A single histidine stands among the many hydrophobic side chains of the binding site on this target, a DUF4783 domain-containing protein from Runella. All structures and effects described here come from computation, and none is confirmed by experiment.

Target sequence: MFYAWTFCVDAFFEIEFEFGTILANYYLKSNSNGSFIMKIFRNIFLVLLIGGTTCGFTSIGNREAEIAELIKGSIKTGNAHTLADHFERNLELVIDAERVDFRRVGEAQAELILKNFFKKYPPKDFKYGFQGTASKVRYCTATYQAVNGNKFQVYILMRVTEKDYRINTLHFKKE

Starting 79-residue minibinder: PSVLEIILELFDMLAVLDKTKDDEEFERKLREYEEKYREFLRRAKEYEDDPDMREFLKRMKDIINFLLWLIEREHRRRQ

Computed backbone of the complex, before any changes:
């Protein structure tokens, strides 16, 4: 049983509340018509502000959390096939340590690339940092630790298509 | 300045980077951002012995790094 974010609000309530209050007064006033990126920034701030007062465990089991756990399970087991079940037909795939840099690659080729990546860097651990949704994009950050000691920052962008979330962007950035 | 003020400055600089389309200007502003980010890291280290503050600053670091990653990604896609 895994929570979508185990850093649960109560652990940081006092600090987040003070910081969130300052940021809300400063940032939301200064930029109400931001770009897509500023909308993500605003969403992150709202989660921080609300997260200090909300019972986070009531959000367990929603569709977003379910997909996040399926993706985590695929990555933790090094299963490129089950991970690729979540890909868009074409996606951006970057793995800097392997000089992989495709702005647009088919899901079948992406699966093969990731199969090789998991073979070379067998997963020891995968932990989400934070997650959220802005407009029709879901974003996830994570840390990936390989058995051989290599560590990666993982960035995942998903697009909402009809009734599902599909991975549009997947980056592994070596630490 | 306080570590919170440094964080606010970093967010302002990220907003400026997001609006910057010229590659030379972007690279110049990115270098200014990187210097401020190093200042944040030095200040955050002063809180190593405060578990609550350490966790909060780690979360801010992760958020800031994600926003920069998004901004740089969009800048590259426009080039």
């Amino acid at each position: 049983m895994f929570y979508a974010w185990t850093f649960c609000v109560d652990a940081f309530f006092e600090i987040e509340f003070e910081f969130g209050t300052i940021l809300a007064n400063y940032y939301l006033k200064s930029n109400s018509n931001g770009s897509f990126i500023m909308k993500i920034f605003r969403n992150i701030f709202l989660v921080l502000l609300i997260g200090g007062t909300t019972c986070g465990f009531t959000s367990i089991g929603n569709r977003e959390a379910e997909i996040a756990e399926l993706i985590k399970g695929s990555i933790k087991t090094g299963n490129a096939h089950t991970l690729a079940d979540h890909f868009e037909r074409n996606l951006e795939l970057v793995i800097d340590a392997e000089r992989v840099d495709f702005r647009r690659v088919g899901e079948a080729q992406a699966e093969l690339i990731l199969k090789n990546f998991f073979k070379k860097y067998p997963p020891k651990d995968f932990k989400y940092g934070f997650q959220g949704t802005a407009s029709k994009v879901r974003y996830c950050t994570a840390t990936y630790q390989a058995v051989n000691g290599n560590k990666f920052q993982v960035y995942i962008l998903m697009r909402v298509t009809e009734k599902d979330y599909r991975i549009n962007t997947l980056h592994f950035k070596k630490e | 300045p306080s570590v919170l003020e440094i964080i606010l400055e970093l967010f302002d600089m990220l907003a400026v980077l997001d609006k910057t389309k010229d590659d030379e200007e972007f690279e110049r502003k990115l270098r200014e951002y990187e210097e401020k980010y190093r200042e944040f890291l030095r200040r955050a280290k002063e809180y190593e012995d405060d578990p609550d503050m350490r966790e909060f600053l780690k979360r801010m670091k992760d958020i800031i790094n994600f926003l920069l990653w998004l901004i740089e990604r969009e800048h590259r896609r426009r080039q």

That histidine, His171, lies on the target's strands, which meet the binder's third helix. The target's helices meet both the first and the third. Each mutant is compared with the baseline, the best design so far, and every edit is in the binder.

Ile63Thr + Phe66Tyr is predicted to be very harmful. In the baseline's third helix, Ile63 rests on target Ile44 and Phe130, and Phe66 sits among target Phe130, Tyr139, Thr141 and Tyr155. The mutant has no reliable pose. Both edits add a hydroxyl, which may be costly to bury here.

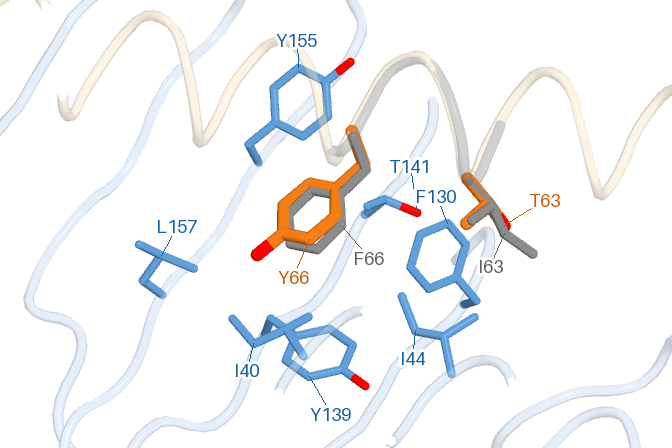
Ile63Thr and Phe66Tyr on the baseline pose near target Ile44, Phe130 and Tyr155, with old side chains gray, new ones orange and target residues blue. In every panel, a dashed line is a polar contact in that particular model; some don't hold up in repeat predictions, and the text doesn't count them.

Phe56Glu + Arg77Glu scores far below the baseline, with no dependable placement. From the third helix, Phe56 covers target Ile15, Glu16 and Phe19, while Arg77 forms a salt bridge with target Glu92 and a backbone hydrogen bond with target Arg103. Each new glutamate would face an acid, so repulsion is a plausible cause.

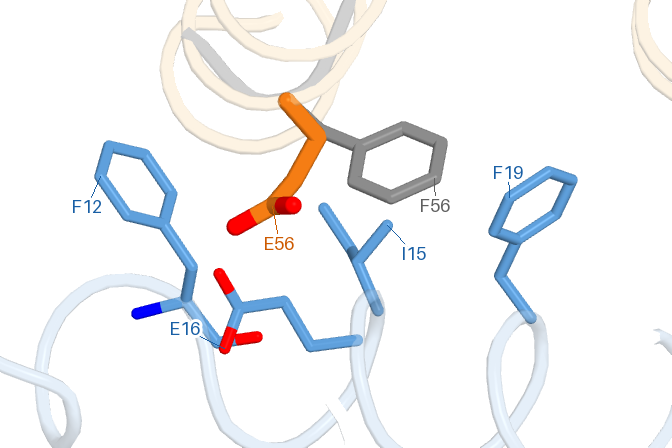
Phe56Glu overlaid on the baseline pose beside target Ile15, Glu16 and Phe19.

Asp62Phe + Arg73Met brings a large predicted loss, and its pose is uncertain. Both sites are on the third helix, where Asp62 touches target Phe130. Arg73 lies against target Leu157, pairs with target Glu92 and hydrogen-bonds to target Thr169. Methionine keeps a long chain but cannot replace those polar interactions.

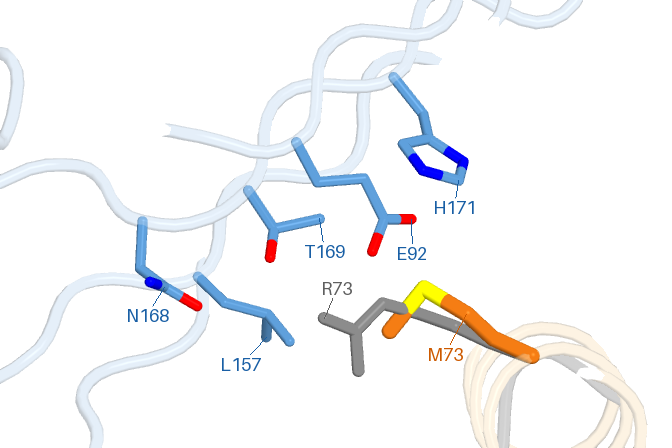
Arg73Met on the baseline pose, with target Glu92, Leu157 and Thr169.

With Arg59His + Trp69Ile, predicted affinity decreases sharply and no pose is trustworthy. Of these third-helix residues, Arg59 has no stable partner. Trp69 spreads over target Tyr155, Leu157, Thr169 and His171 and hydrogen-bonds to the histidine. Isoleucine has neither the broad ring nor the donor, making it the likelier culprit.

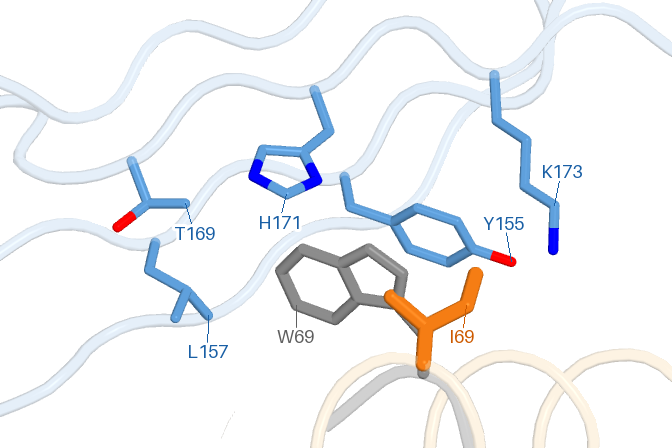
Trp69Ile overlaid on the baseline pose near target Tyr155, Leu157 and His171.

Asp62Phe + Leu67Met comes out far behind in the prediction. The original third-helix residues contact target Phe130 and Phe41, respectively, and the mutant cannot be placed confidently. Asp62Phe has now appeared in two large losses, so a ring may crowd this spot, though the edit is never tested alone.

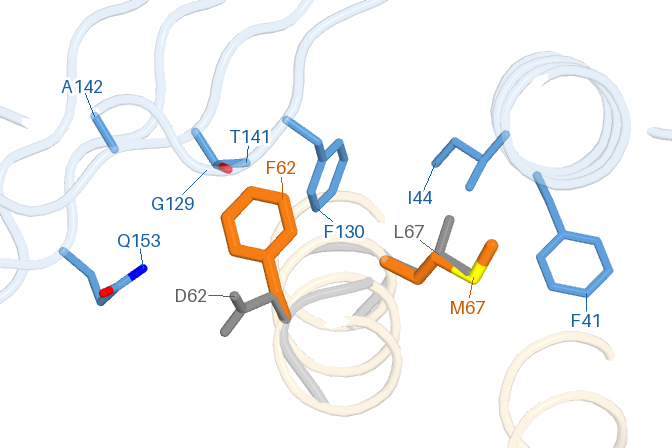
Asp62Phe and Leu67Met on the baseline pose, with target Phe41, Ile44 and Phe130.

Phe11Asp + Glu55Arg scores below the baseline and lacks a reliable pose. Phe11, on the first helix, nestles against target Phe19, Leu23 and Phe41, whereas Glu55, on the third, has no lasting contact. A short, charged aspartate probably suits that oily patch poorly.

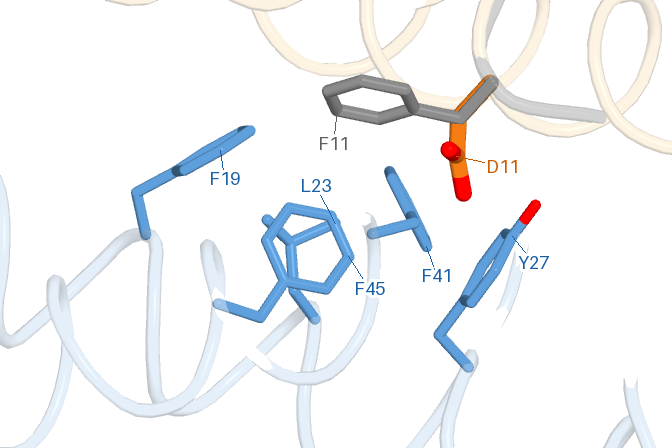
Phe11Asp overlaid on the baseline pose among target Phe19, Leu23 and Phe41.

Asn65Met + Leu67Ala, both on the third helix, is predicted to be harmful. Asn65 only grazes target Tyr155, while Met65 reaches target Gln153. Position 67 trades target Phe41 for target Phe7 as the binder shifts. Binder Ile63, Phe66 and Ile71 pick up contacts near the target's N-terminus, and binder Leu70 leaves target Leu157. The new contacts apparently do not compensate for the old fit.

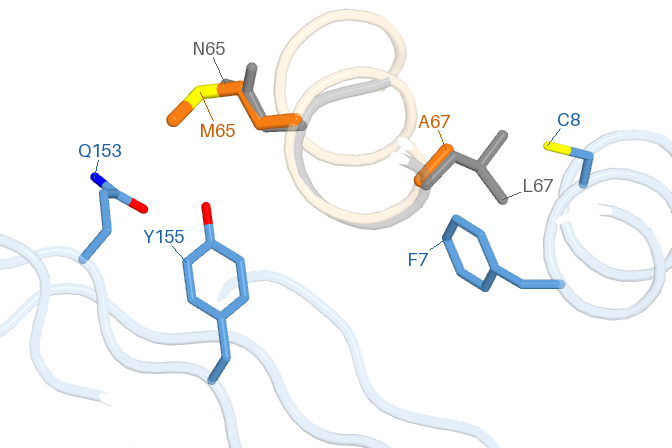
Asn65Met and Leu67Ala near target Phe7, Gln153 and Tyr155, with the old binder laid onto the new pose.

Asp18Gln + Glu55Leu gives a predicted loss, leaving the placement unclear. Asp18, on the first helix, hydrogen-bonds to target Ser35 and touches target Ile37, and the longer, neutral glutamine may miss that geometry. Yet both mutants that replace binder Glu55 lose, so that residue could matter despite having no steady partner.

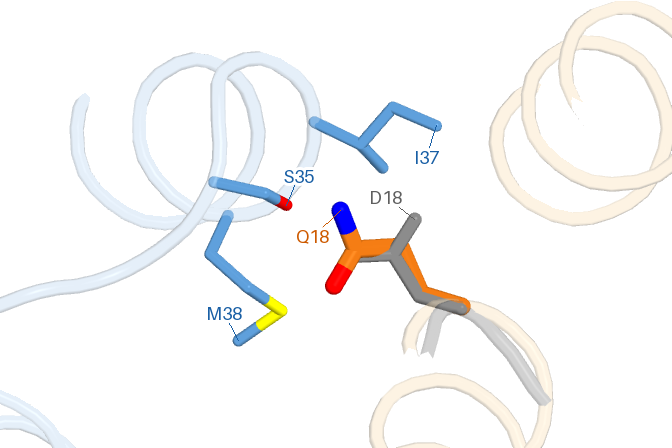
Asp18Gln on the baseline pose beside target Ser35, Ile37 and Met38.

Trp69Ile + Ile71Lys falls far below the baseline, with no credible pose. The third helix again gives up its tryptophan and the bond to target His171. Lysine also brings a charge to where Ile71 meets target Ile37. Either could contribute, though the repeated loss with Trp69Ile points toward the tryptophan.

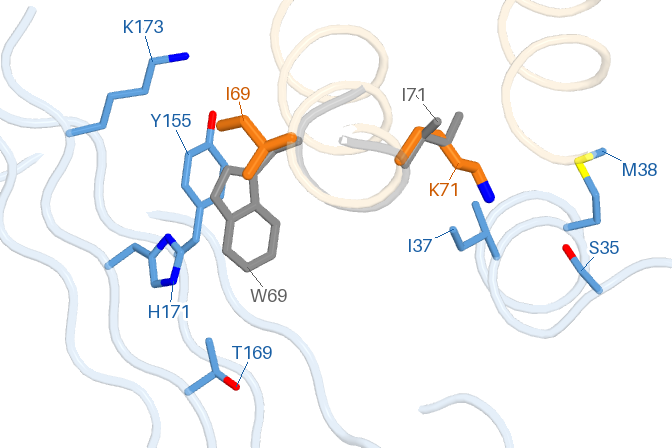
Trp69Ile and Ile71Lys overlaid on the baseline pose, with target Ile37, Tyr155 and His171.

For Asn65Tyr + Arg73Ala, the predicted loss is large and the pose unresolved. Tyrosine adds bulk to the third helix where Asn65 just brushes target Tyr155. Alanine, like methionine earlier, cannot reproduce Arg73's bonds to target Glu92 and Thr169, which suggests that the arginine's charged tip matters.

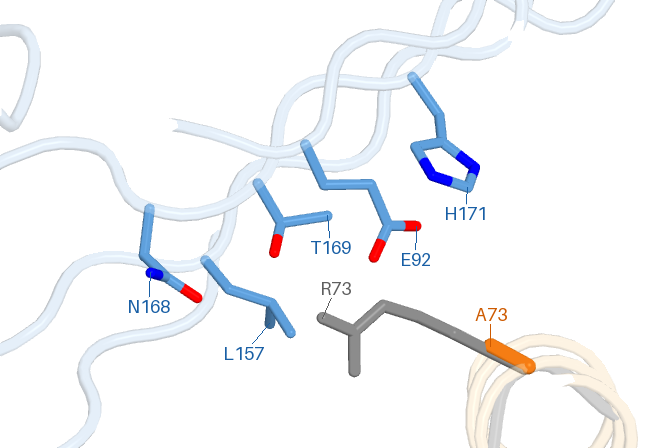
Arg73Ala on the baseline pose near target Glu92, Leu157 and Thr169.

Leu4Glu + Arg59Gln comes out ahead in the prediction and becomes the baseline. On the first helix, Leu4 rests on target Phe19, whereas Glu4 leans on target Ile15. Position 59 has no steady contact before or after. The binder shifts, parting its Phe56 from target Phe19 and its Leu70 from target Leu157. These contacts do not explain the gain, and neither edit can take sole credit.

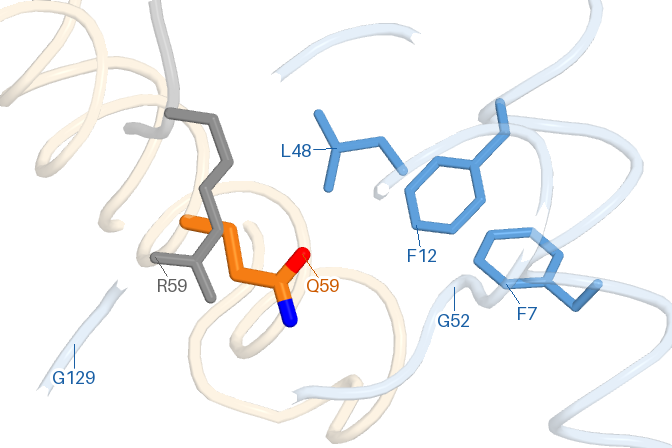
Arg59Gln, with target Phe12, Leu48 and Gly52 among the residues drawn.

Ala15Ile + Met53Ile scores far below this new baseline. Ala15, on the first helix, skims target Tyr26, and Met53, on the third, now touches target Phe7. The mutant adopts a different pose, with Ile15 on target Asn43 and Ile53 on target Tyr26. Branched side chains may fit the earlier arrangement badly at one or both sites.

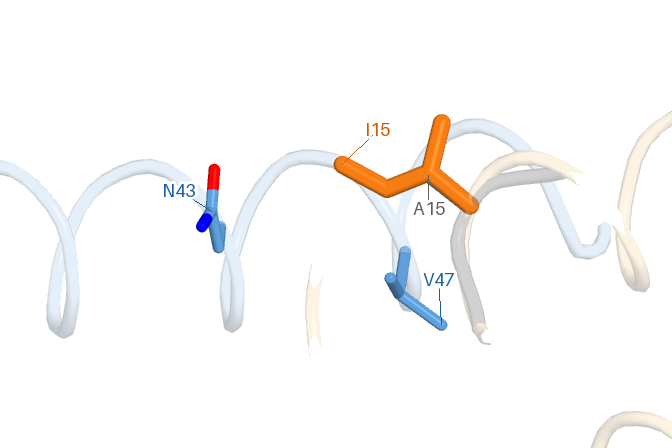
Ala15Ile near target Asn43 and Val47, with the old binder laid onto the new pose.

Asp50His + Gln59Glu is predicted to be harmless but no real help, so the baseline stays. Position 50, in a loop, remains without a stable partner. Unlike Gln59, Glu59 touches target Thr54 and Cys55 and hydrogen-bonds to the latter's backbone. As the pose shifts, binder Leu8 moves from target Phe19 to Tyr26, binder Phe56 regains target Phe19, and binder Arg76 forms a backbone hydrogen bond with target Arg103. Added contacts need not raise predicted affinity.

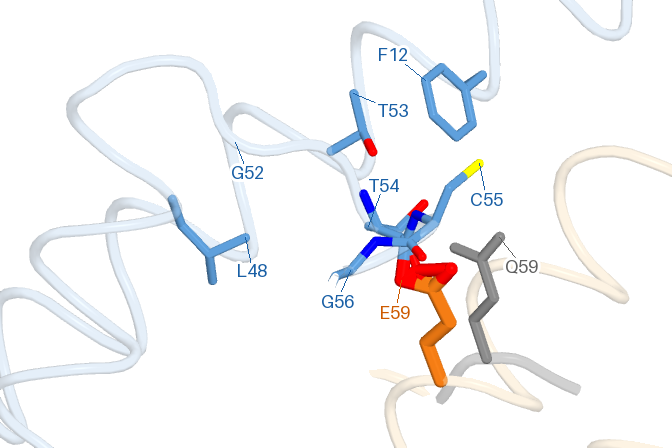
Gln59Glu beside target Thr53, Thr54 and Cys55.

Glu4Phe + Trp69Tyr is predicted to be very harmful, and no convincing pose emerges. Phenylalanine replaces the glutamate beside target Ile15. Tyrosine keeps position 69 aromatic, but its smaller ring and differently placed donor may not match tryptophan's fit against target Tyr155, Leu157 and His171. Every mutant lacking Trp69 suffers a large loss, although each carries a second edit.

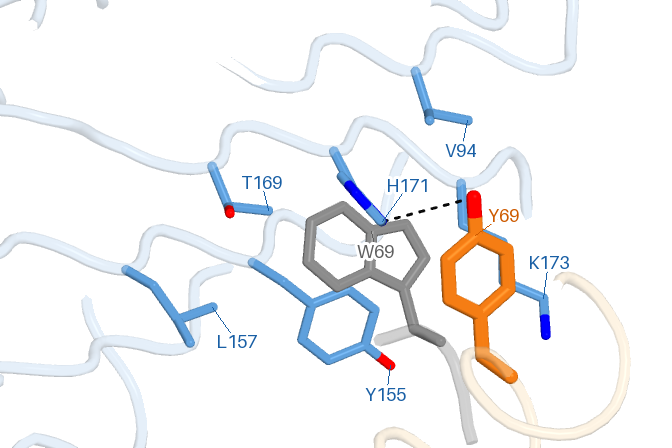
Trp69Tyr overlaid on the baseline pose near target Tyr155, Leu157 and His171.

With Ile63Leu + Ile71Val, predicted affinity increases, and both third-helix edits join the baseline. Leu63 keeps target Ile44 and Phe130 but releases target Leu48, which binder Gln59 now touches. Val71 settles on target Ile37, which Ile71 only grazes in the preceding baseline. Binder Asp18 recovers its bond to target Ser35, and binder Phe66 moves from target Phe130 to Ile44. Together, these modest changes in hydrophobic shape probably seat the helix better.

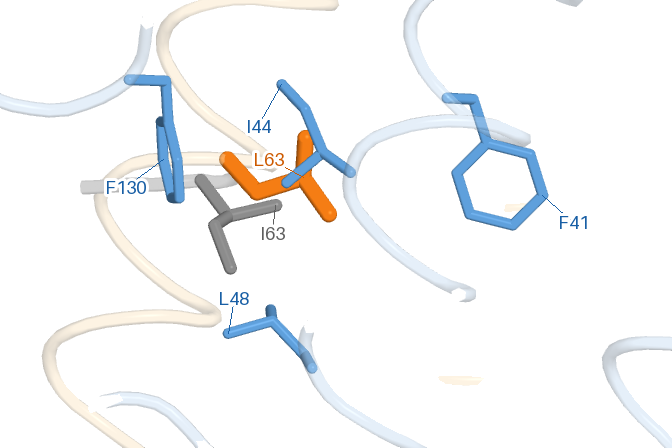
Ile63Leu among target Phe41, Ile44, Leu48 and Phe130.

Phe11Leu + Leu67Pro ends far behind in the prediction. Phe11 now spans target Ile22, Phe41 and Phe45, of which the smaller leucine keeps only Phe41. Pro67 still touches target Phe41, but proline lacks a backbone hydrogen-bond donor and may distort the third helix. Consistent with that, binder Gln59 loses target Leu48 and binder Phe66 loses target Ile44.

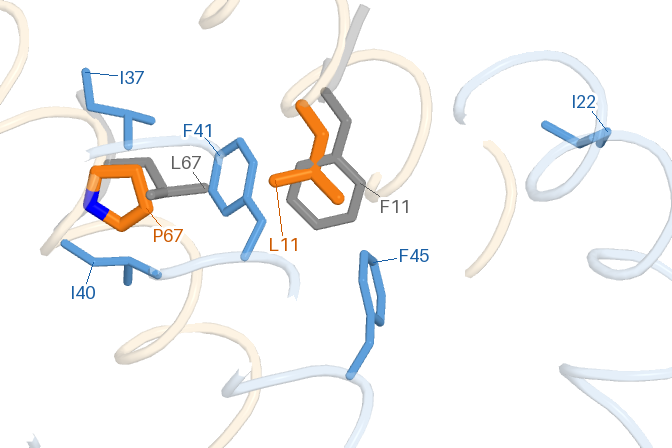
Phe11Leu and Leu67Pro with target Ile22, Phe41 and Phe45.

The best design overall carries Leu4Glu + Arg59Gln + Ile63Leu + Ile71Val. It scores far above the start, and its interface is predicted with confidence.

Final sequence: PSVEEIILELFDMLAVLDKTKDDEEFERKLREYEEKYREFLRRAKEYEDDPDMREFLKQMKDLINFLLWLVEREHRRRQ

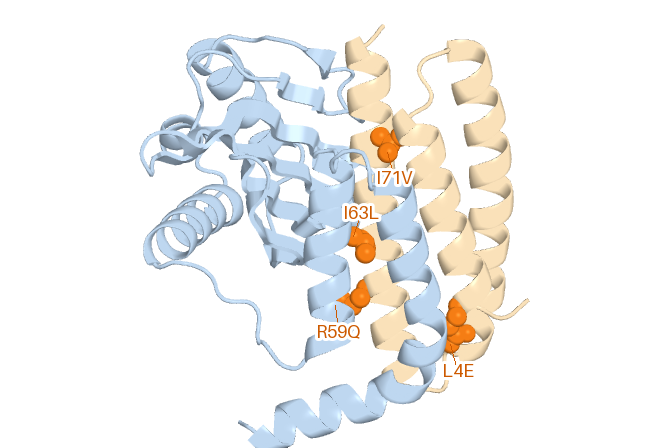
The final complex, with the target pale blue, the binder pale orange and the side chains that differ from the start as orange spheres.

The predictions favor a hydrophobic binder face with precisely placed polar partners, though paired edits leave individual roles uncertain. Against the target's helices, they favor aromatic rings at binder positions 11 and 56, covering target Ile22, Phe41, Phe45, Ile15 and Phe19. Aliphatic residues suit positions 63, 67 and 71, as leucine, leucine and valine.

Against the strands, they favor Phe66 beside the target's tyrosines, Trp69 bonded to target His171, and Arg73 and Arg77 paired with target Glu92. At the edge, binder Asp18 supplies a hydrogen bond to target Ser35. Binder position 59 accepts glutamine or glutamate, and position 4 accepts glutamate even near target Glu14.

The changes to avoid, on these predictions, are charges or hydroxyls in the hydrophobic center, smaller replacements for the aromatic residues, loss of Arg73 or Arg77, a ring at position 62, and proline within the third helix.